# Mutations in a minibinder against a hydrogenase maturation protease

Target, a hydrogenase maturation protease from Bacteroidota: MSNPRILIYGYGNPGRQDDGLGVFLAEEVEKWARENHLDHIRTETNYQLNIEDAAEIHDADIVIFADASLATEESFRLEKLQPSPRVEFTMHAVDPAFILYLCDTVYGTIPEAYVLHLKGDSYEMYEGLTAKGQKVLKEAFGWICSFLTSKSIPE

Starting design, a 90-residue minibinder: GPTPKAEKVYRYAEFVRDLLRILVASEEDVPDRNLHIYEQAKAFAARVRQAQREDAELQDPVIDELIEEINALLAPAREMVAAQMARAAQ

Predicted starting complex, target first:
């Protein structure tokens, strides 16, 4: 038995306060995984998702996208993803469900995928999480470390 | 072994070639422009694959140039995806 390969993909704009939540979470997970020698856990960050991200994620067993969200009422919420071929042609952002669809189309594989929605408070054009955003980050980080440990083979 | 940047170039070159192959194969009358873009993606992937096979040590300025080339291919690839999805959505 071997550990599943897990990718944490955080995206957003750290220059817009709480829009950086996904990026900062992925950075905290990267540091934690490295410090604890959890070689099966890797992270990626980006300003936004693009179609070529299918190439980054297709060979993972588990993918967790982390993103700031206005849609969640909780501090954070995990959503299970299914691939979707829908593209909003008047929109600029590629959503994670379409990236999964491309994984299936190009590679014939679909990772077990989730979005971790992180509740942001403010999105003004300057760096730094709000106080509420920092609390969300701390809570989500504690949760995701427990979650990832539960997916790992015990020593 | 190859750097993380080089590995990314290898993955993206193969991705864009394979995506464009699928998009081109899905059409009965392929516009010449789209065929040309696919041929460019094939040629680029072949160059990158040859470098990978030779275990070439790609230097950062070379890698940065390859990243610019792949981004130039990804832009029309995104347009082709959007166009095909618009036709499928009707």
């Amino acid at each position: 038995m071997s550990n599943p390969r897990i990718l944490i993909y955080g995206y957003g704009n750290p220059g817009r306060q709480d829009d950086g939540l996904g990026v900062f979470l992925a950075e905290e997970v990267e540091k934690w995984a490295r410090e604890n020698h959890l070689d099966h856990i890797r992270t990626e960050t980006n300003y936004q998702l693009n179609i070529e991200d299918a190439a980054e994620i297709h060979d993972a067993d588990i993918v967790i996208f982390a993103d700031a969200s206005l849609a969640t009422e909780e501090s954070f919420r995990l959503e299970k993803l299914q691939p979707s071929p829908r593209v909003e042609f008047t929109m600029h952002a590629v959503d994670p469900a379409f990236i999964l669809y491309l994984c299936d189309t190009v590679y014939g594989t679909i990772p077990e995928a989730y979005v971790l929605h992180l509740k942001g408070d403010s999105y003004e054009m300057y760096e730094g999480l709000t106080a509420k955003g920092q609390k969300v980050l701390k809570e989500a980080f504690g949760w995701i470390c427990s979650f990832l440990t539960s997916k790992s083979i015990p020593e | 072994g190859p750097t993380p940047k080089a590995e990314k170039v290898y993955r993206y070159a193969e991705f864009v070639r394979d995506l464009l192959r699928i998009l081109v194969a899905s059409e009965e009358d392929v516009p010449d422009r789209n065929l040309h873009i696919y041929e460019q993606a094939k040629a680029f992937a072949a160059r990158v694959r040859q470098a990978q096979r030779e275990d070439a040590e790609l230097q950062d300025p070379v890698i940065d140039e390859l990243i610019e080339e792949i981004n130039a291919l990804l832009a029309p690839a995104r347009e082709m995806v959007a166009a095909q999805m618009a036709r499928a959505a009707q």

The site on the target pairs a hydrophobic surface, including I51, F98 and V106, with an acidic edge at E52 and E56. On helix 1 of the starting binder, F15, L19 and I22 lie against the nonpolar part, while R11 and Y12 make polar contacts with target E56. Binder helix 3 reaches target I51, E52, F89 and F98. All structures and outcomes here come from computation, not from measurement.

## F15H/V81I

The first mutant is F15H/V81I, and predicted binding worsens greatly. Binder F15 sits among target I51, E52, A54, A55, V106 and Y107, and V81 on helix 3 rests on target F98. The mutant cannot be placed reliably on the target. A smaller, more polar histidine may suit the largely nonpolar pocket poorly, but its effect cannot be separated from that of V81I. The starting design stays.

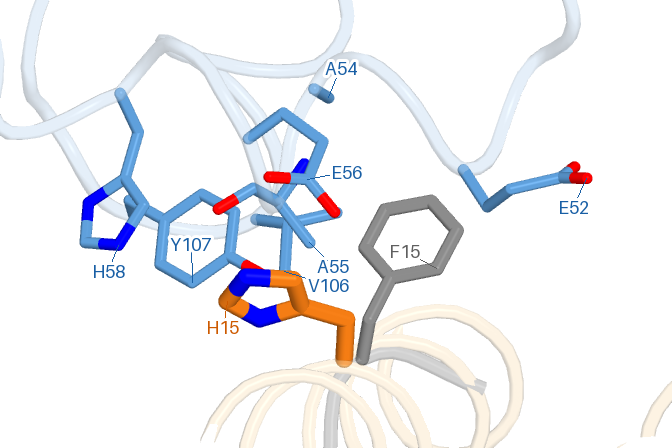
F15H laid onto the earlier pose, with the old side chain gray, the new one orange and target residues, including A54, A55, V106 and Y107, blue. In every panel, a dashed line is a polar contact in that particular model; some don't hold up in repeat predictions, and the text doesn't count them.

## K8Y/V81L

Relative to the starting design, K8Y/V81L sharply weakens the predicted association and is dropped. Binder K8, on helix 1, only grazes target E56, while V81 contacts target F98. Losing a positive charge near the acidic edge could matter, as could reshaping position 81, but there is no dependable model of the mutant complex to settle it.

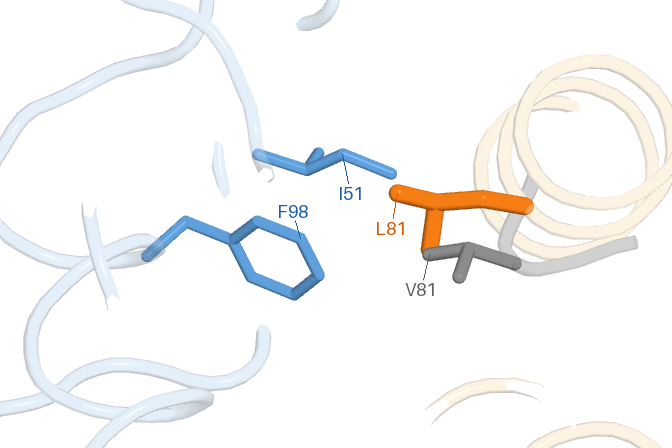
Binder V81L beside target I51 and F98.

## H36F/A77D

Think of H36F/A77D as a large upgrade to predicted binding. On binder helix 2, H36 has no lasting contact, whereas F36 nestles against target V87, M91, V94 and F98. On helix 3, A77 brushes target I51, and D77 has no regular partner.

The binder also shifts. Its F15 and L19 reach target L102, and K8 forms a salt bridge with target E44, while L74 and R78 on helix 3 lose their contacts. Covering a hydrophobic patch with a nonpolar ring is a plausible source of the gain, though this pair does not isolate it. Both mutations are carried forward in the best design so far.

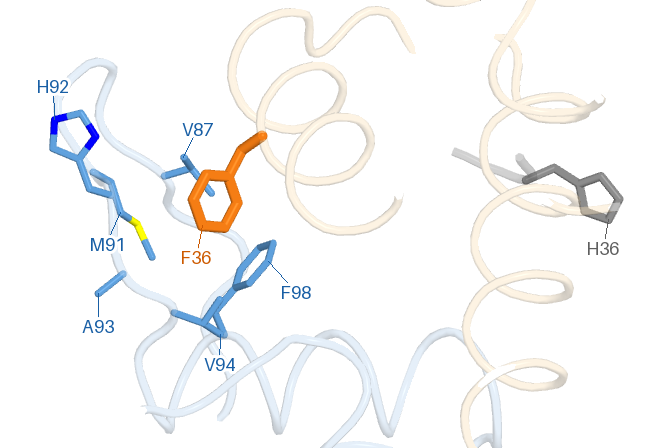
H36F near target V87, M91, V94 and F98, with the old binder laid onto the new pose.

## Y12L/M80F

With Y12L/M80F, the binder is expected to grip the target about as tightly as the best design so far. Binder Y12 lies against target E52, A55 and E56 and hydrogen bonds to E56. Leucine still touches both glutamates but gives up A55 and the hydrogen bond, a loss perhaps offset by a new salt bridge from binder K8 to target E56. Position 80 on helix 3 engages the target in neither form. The pair is not kept.

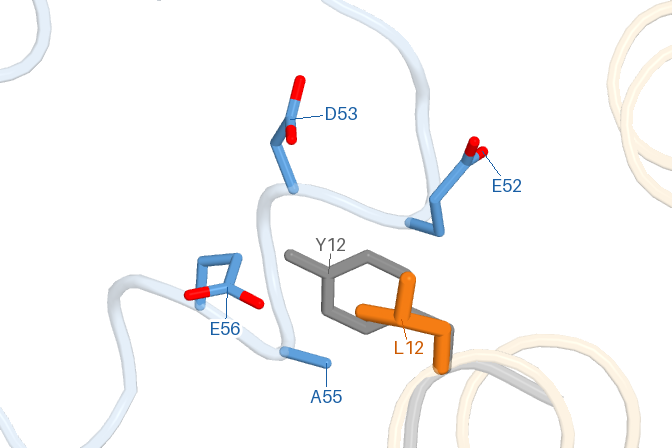
Binder Y12L beside target E52, D53, A55 and E56.

## A43G/M85Q

The A43G/M85Q mutant is predicted to bind about as well as the best design so far, and is set aside. Binder positions 43 (helix 2) and 85 (helix 3) make no consistent target contact before or after. M85 touches target F89 and F98 in the starting design, but no longer holds them in the shifted pose.

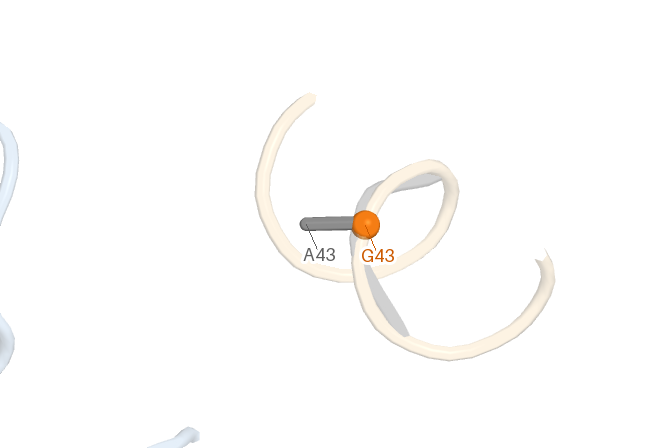
Binder A43G, with no target residue near enough to draw.

## I22V/R33L

For I22V/R33L, predicted binding holds. On binder helix 1, the shorter V22 keeps target T105 but loses V106. On helix 2, R33 lies along target P85, V87, F98 and Y101 and hydrogen bonds to Y101, whereas leucine keeps only the packing on the two aromatic rings. The lost contacts appear dispensable, but neither mutation is adopted.

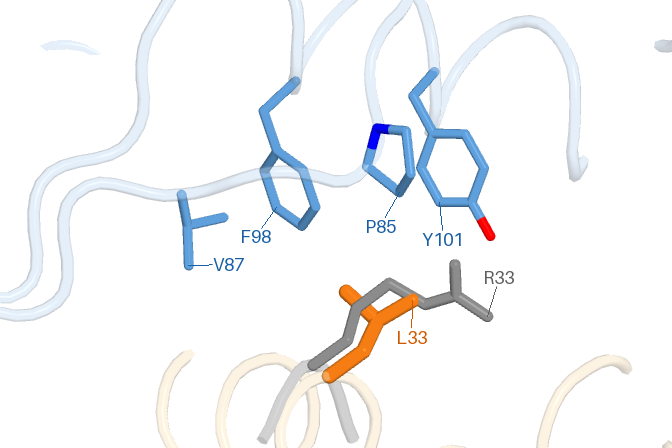
Binder R33L with target P85, V87, F98 and Y101.

## F15R/I37T

Compared with the best design so far, F15R/I37T severely weakens the modelled association and is discarded. Binder F15 occupies its pocket, which now includes target L102, and I37 on helix 2 leans on target F98. No trustworthy pose emerges for the mutant. Both mutations put polar groups where nonpolar ones meet the target, and burying a charge is generally costly, so either or both could be responsible.

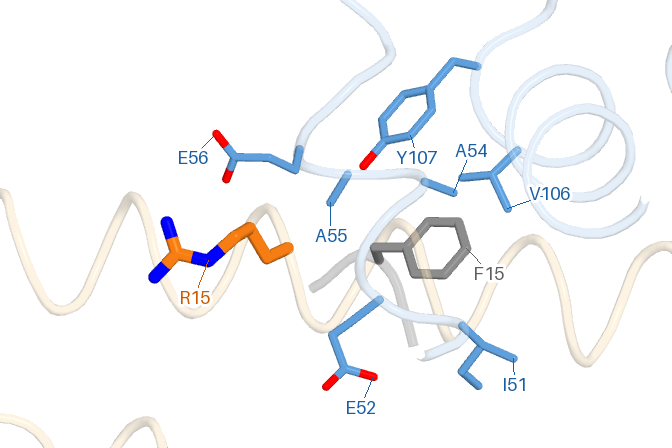
F15R laid onto the earlier pose, among target residues including I51, A54, A55, V106 and Y107.

## A43G/M80I

Think of A43G/M80I as neutral for predicted binding. Neither binder position, on helices 2 and 3 respectively, has a persistent target contact in either form. Glycine tends to destabilize helices, yet no cost is apparent here. The best design so far is unchanged.

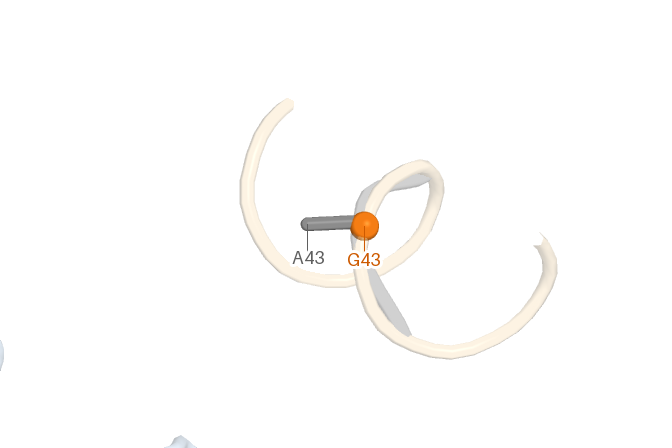
Binder A43G, with no target residue within drawing range.

## F36Y/Q40Y

Once F36Y/Q40Y is made, the binder is expected to grip more loosely than the best design so far. Both positions are on helix 2. Y36 keeps target V87 and F98 but trades M91 and V94 for I51 and F89. Q40 touches target I51 and V94, while Y40 lies against N50, I51 and E52, hydrogen bonding to N50 and E52. Binder R11 gains a hydrogen bond to the backbone of target A55, and binder R47 stops packing against target N50.

The added hydrogen bonds do not rescue the mutant. One reading is that the larger, hydroxyl-bearing side chains fit poorly around target V94, which both positions lose. The pair is rejected.

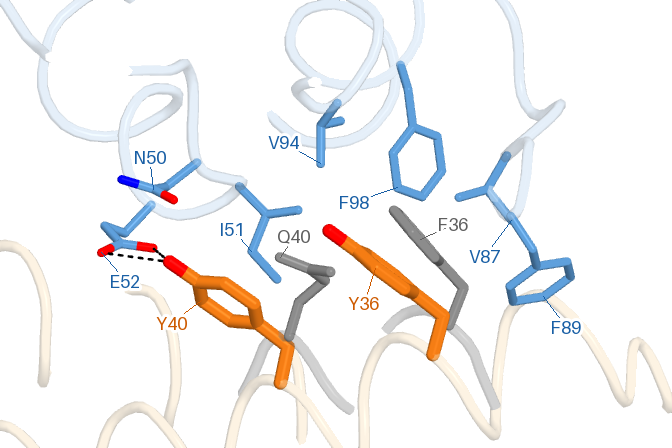
Binder F36Y/Q40Y with target N50, I51, E52, V87, F89, V94 and F98.

## Y12H/F44L

The Y12H/F44L mutant should, by prediction, bind about as well as the best design so far. Binder H12 loses target A55 but preserves the contacts with E52 and E56, hydrogen bond included. On helix 2, L44 rests on target E52 as F44 does, suggesting that a ring is unnecessary there. Binder K8 and V16 pick up contacts with target E56 and I51, respectively. Neither mutation is retained.

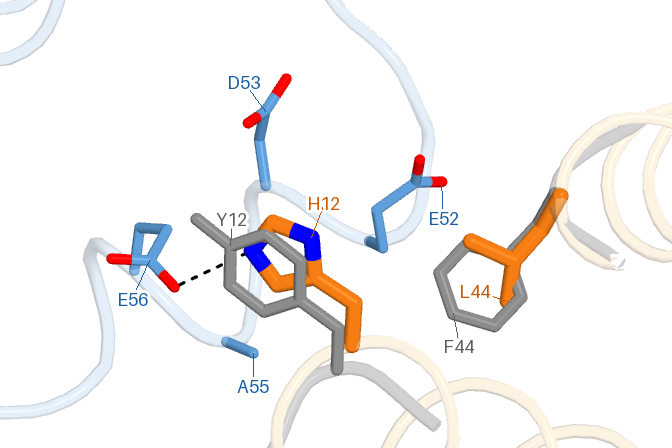
Binder Y12H/F44L beside target E52, D53, A55 and E56.

## R11K/I22K

With R11K/I22K, both on helix 1, computed binding stays level. Binder K11 keeps the salt bridge to target E56, adds one to D59 and touches A55, which binder Y12 releases. K22 meets target T105 and V106 as isoleucine does, presumably through its hydrocarbon stem. The extra salt bridge brings no evident net benefit, and the pair is left behind.

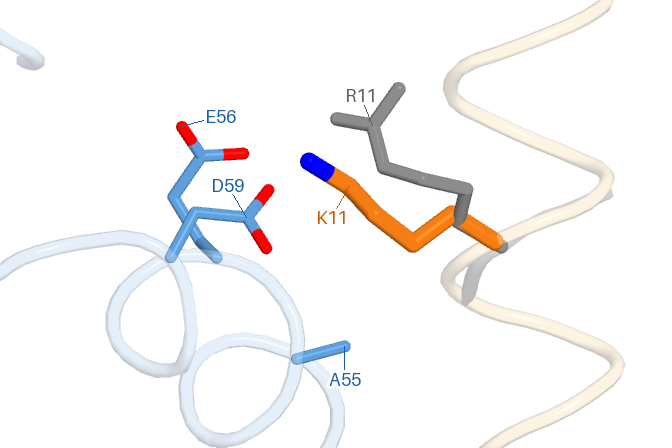
Binder R11K with target A55, E56 and D59.

## Y12K/I67V

Relative to the best design so far, Y12K/I67V greatly weakens the predicted association and is not kept. Binder K12 stays against target E52 and E56 and forms a salt bridge with D53, but loses A55 and the hydrogen bond to E56. The binder moves: its K8 meets target E56, while R33 leaves target P85 and Q40 leaves target V94.

Position 67 on helix 3 has no stable target contact either way, although shortening it might disturb the binder's own packing. Since leucine at 12 loses the same contacts without a clear penalty, those losses do not explain the drop.

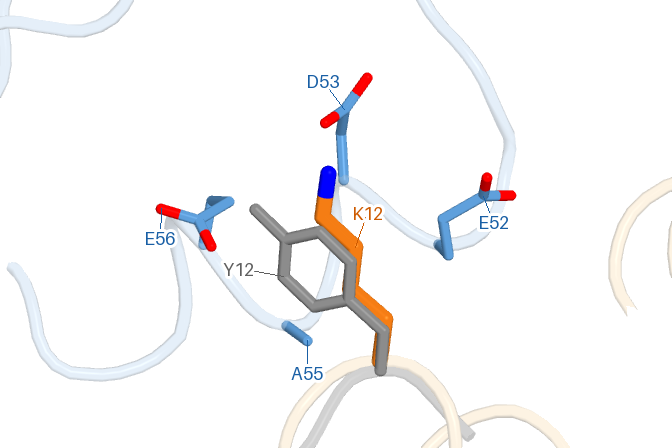
Binder Y12K beside target E52, D53, A55 and E56.

## E65Q/D77A

Think of E65Q/D77A as an upgrade to predicted binding. Both positions lie on binder helix 3 without sustained target contact before or after, so contacts offer no explanation. Removing two negative charges may ease the approach to an acidic site. This mutant becomes the best design so far, with position 77 back to its original alanine.

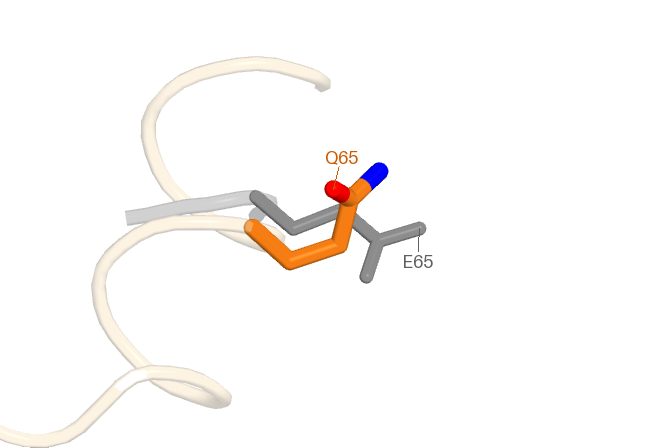
Binder E65Q, with no target residue close enough to show.

## Y12R/D32G

After Y12R/D32G, the modelled grip is about as tight as that of the best design so far. Binder R12 keeps packing against target E52 and E56, exchanging the A55 contact and the hydrogen bond for salt bridges to D53 and E56. Position 32 on helix 2 only skims target V87 in either form. A positive charge at 12 can thus be tolerated, which argues against blaming charge alone for Y12K/I67V. The pair is not adopted.

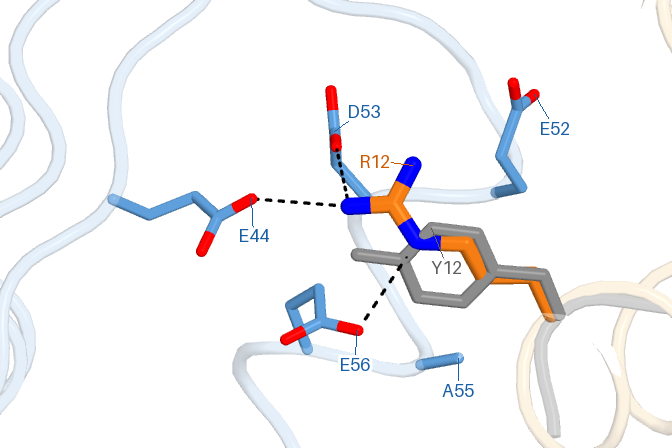
Binder Y12R with target E44, E52, D53, A55 and E56.

## F15M/F36I

The F15M/F36I mutant is expected to bind about as well as the best design so far, and is not carried forward. Binder M15 keeps all of phenylalanine's partners except target E52. I36 holds target V87 and M91 but loses V94 and F98. Binder V16 and D32 gain target E52 and F89, respectively. Binder Q40 swaps target V94 for a hydrogen bond to the I51 backbone, and R47 loses target N50. Nonpolar character may matter more than aromaticity at 15 and 36.

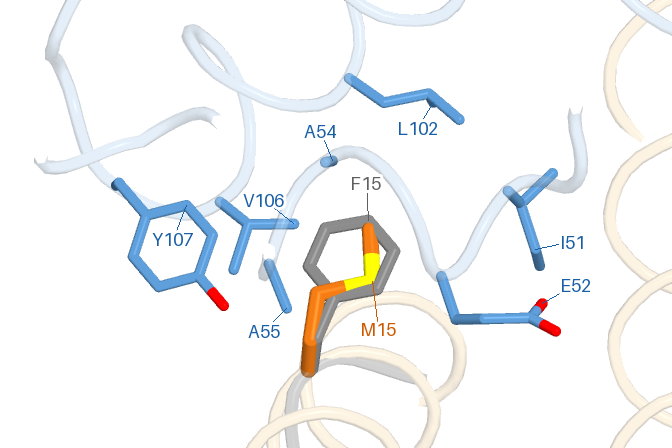
Binder F15M among target I51, E52, A54, A55, L102, V106 and Y107.

## The final design

The best design overall differs from the start by H36F/E65Q and has far better predicted binding: GPTPKAEKVYRYAEFVRDLLRILVASEEDVPDRNLFIYEQAKAFAARVRQAQREDAELQDPVIDQLIEEINALLAPAREMVAAQMARAAQ

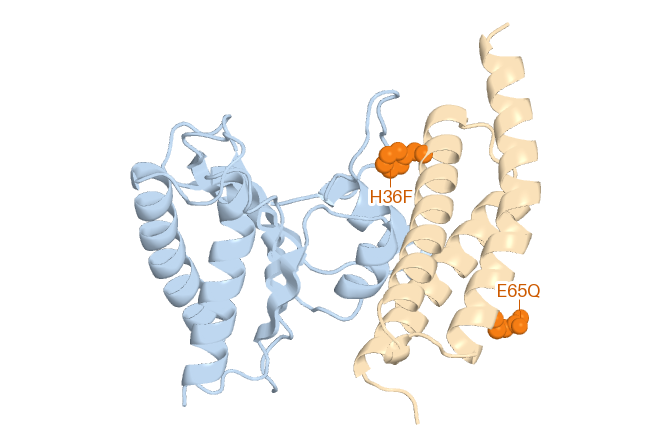
The final complex, with the target pale blue, the binder pale orange and the side chains that differ from the start as orange spheres.

## What this target wants from a binder

The predictions favor an interface on binder helices 1 and 2 with two hydrophobic anchors. Position 15 fills the pocket lined by target I51, A54, A55, L102, V106 and Y107, and position 36 covers target V87, M91, V94 and F98. Phenylalanine suits both, and methionine at 15 with isoleucine at 36 does about as well. Binder L19, I22, I37 and Q40 extend the packing.

Along the acidic edge, binder K8 and R47 form salt bridges to target E44 and E52. The predictions allow more variety here: tyrosine, leucine, histidine or arginine at 12, and phenylalanine or leucine at 44. They also favor less negative charge on helix 3, at least at 65 and 77 together.

The combinations to avoid are those that put histidine or arginine at 15 or tyrosines at both 36 and 40, along with K8Y/V81L and Y12K/I67V. Each was tested as a pair, so no single mutation can take the blame. Overall, the predictions favor covering the target's hydrophobic surface over adding hydrogen bonds or salt bridges at its edge.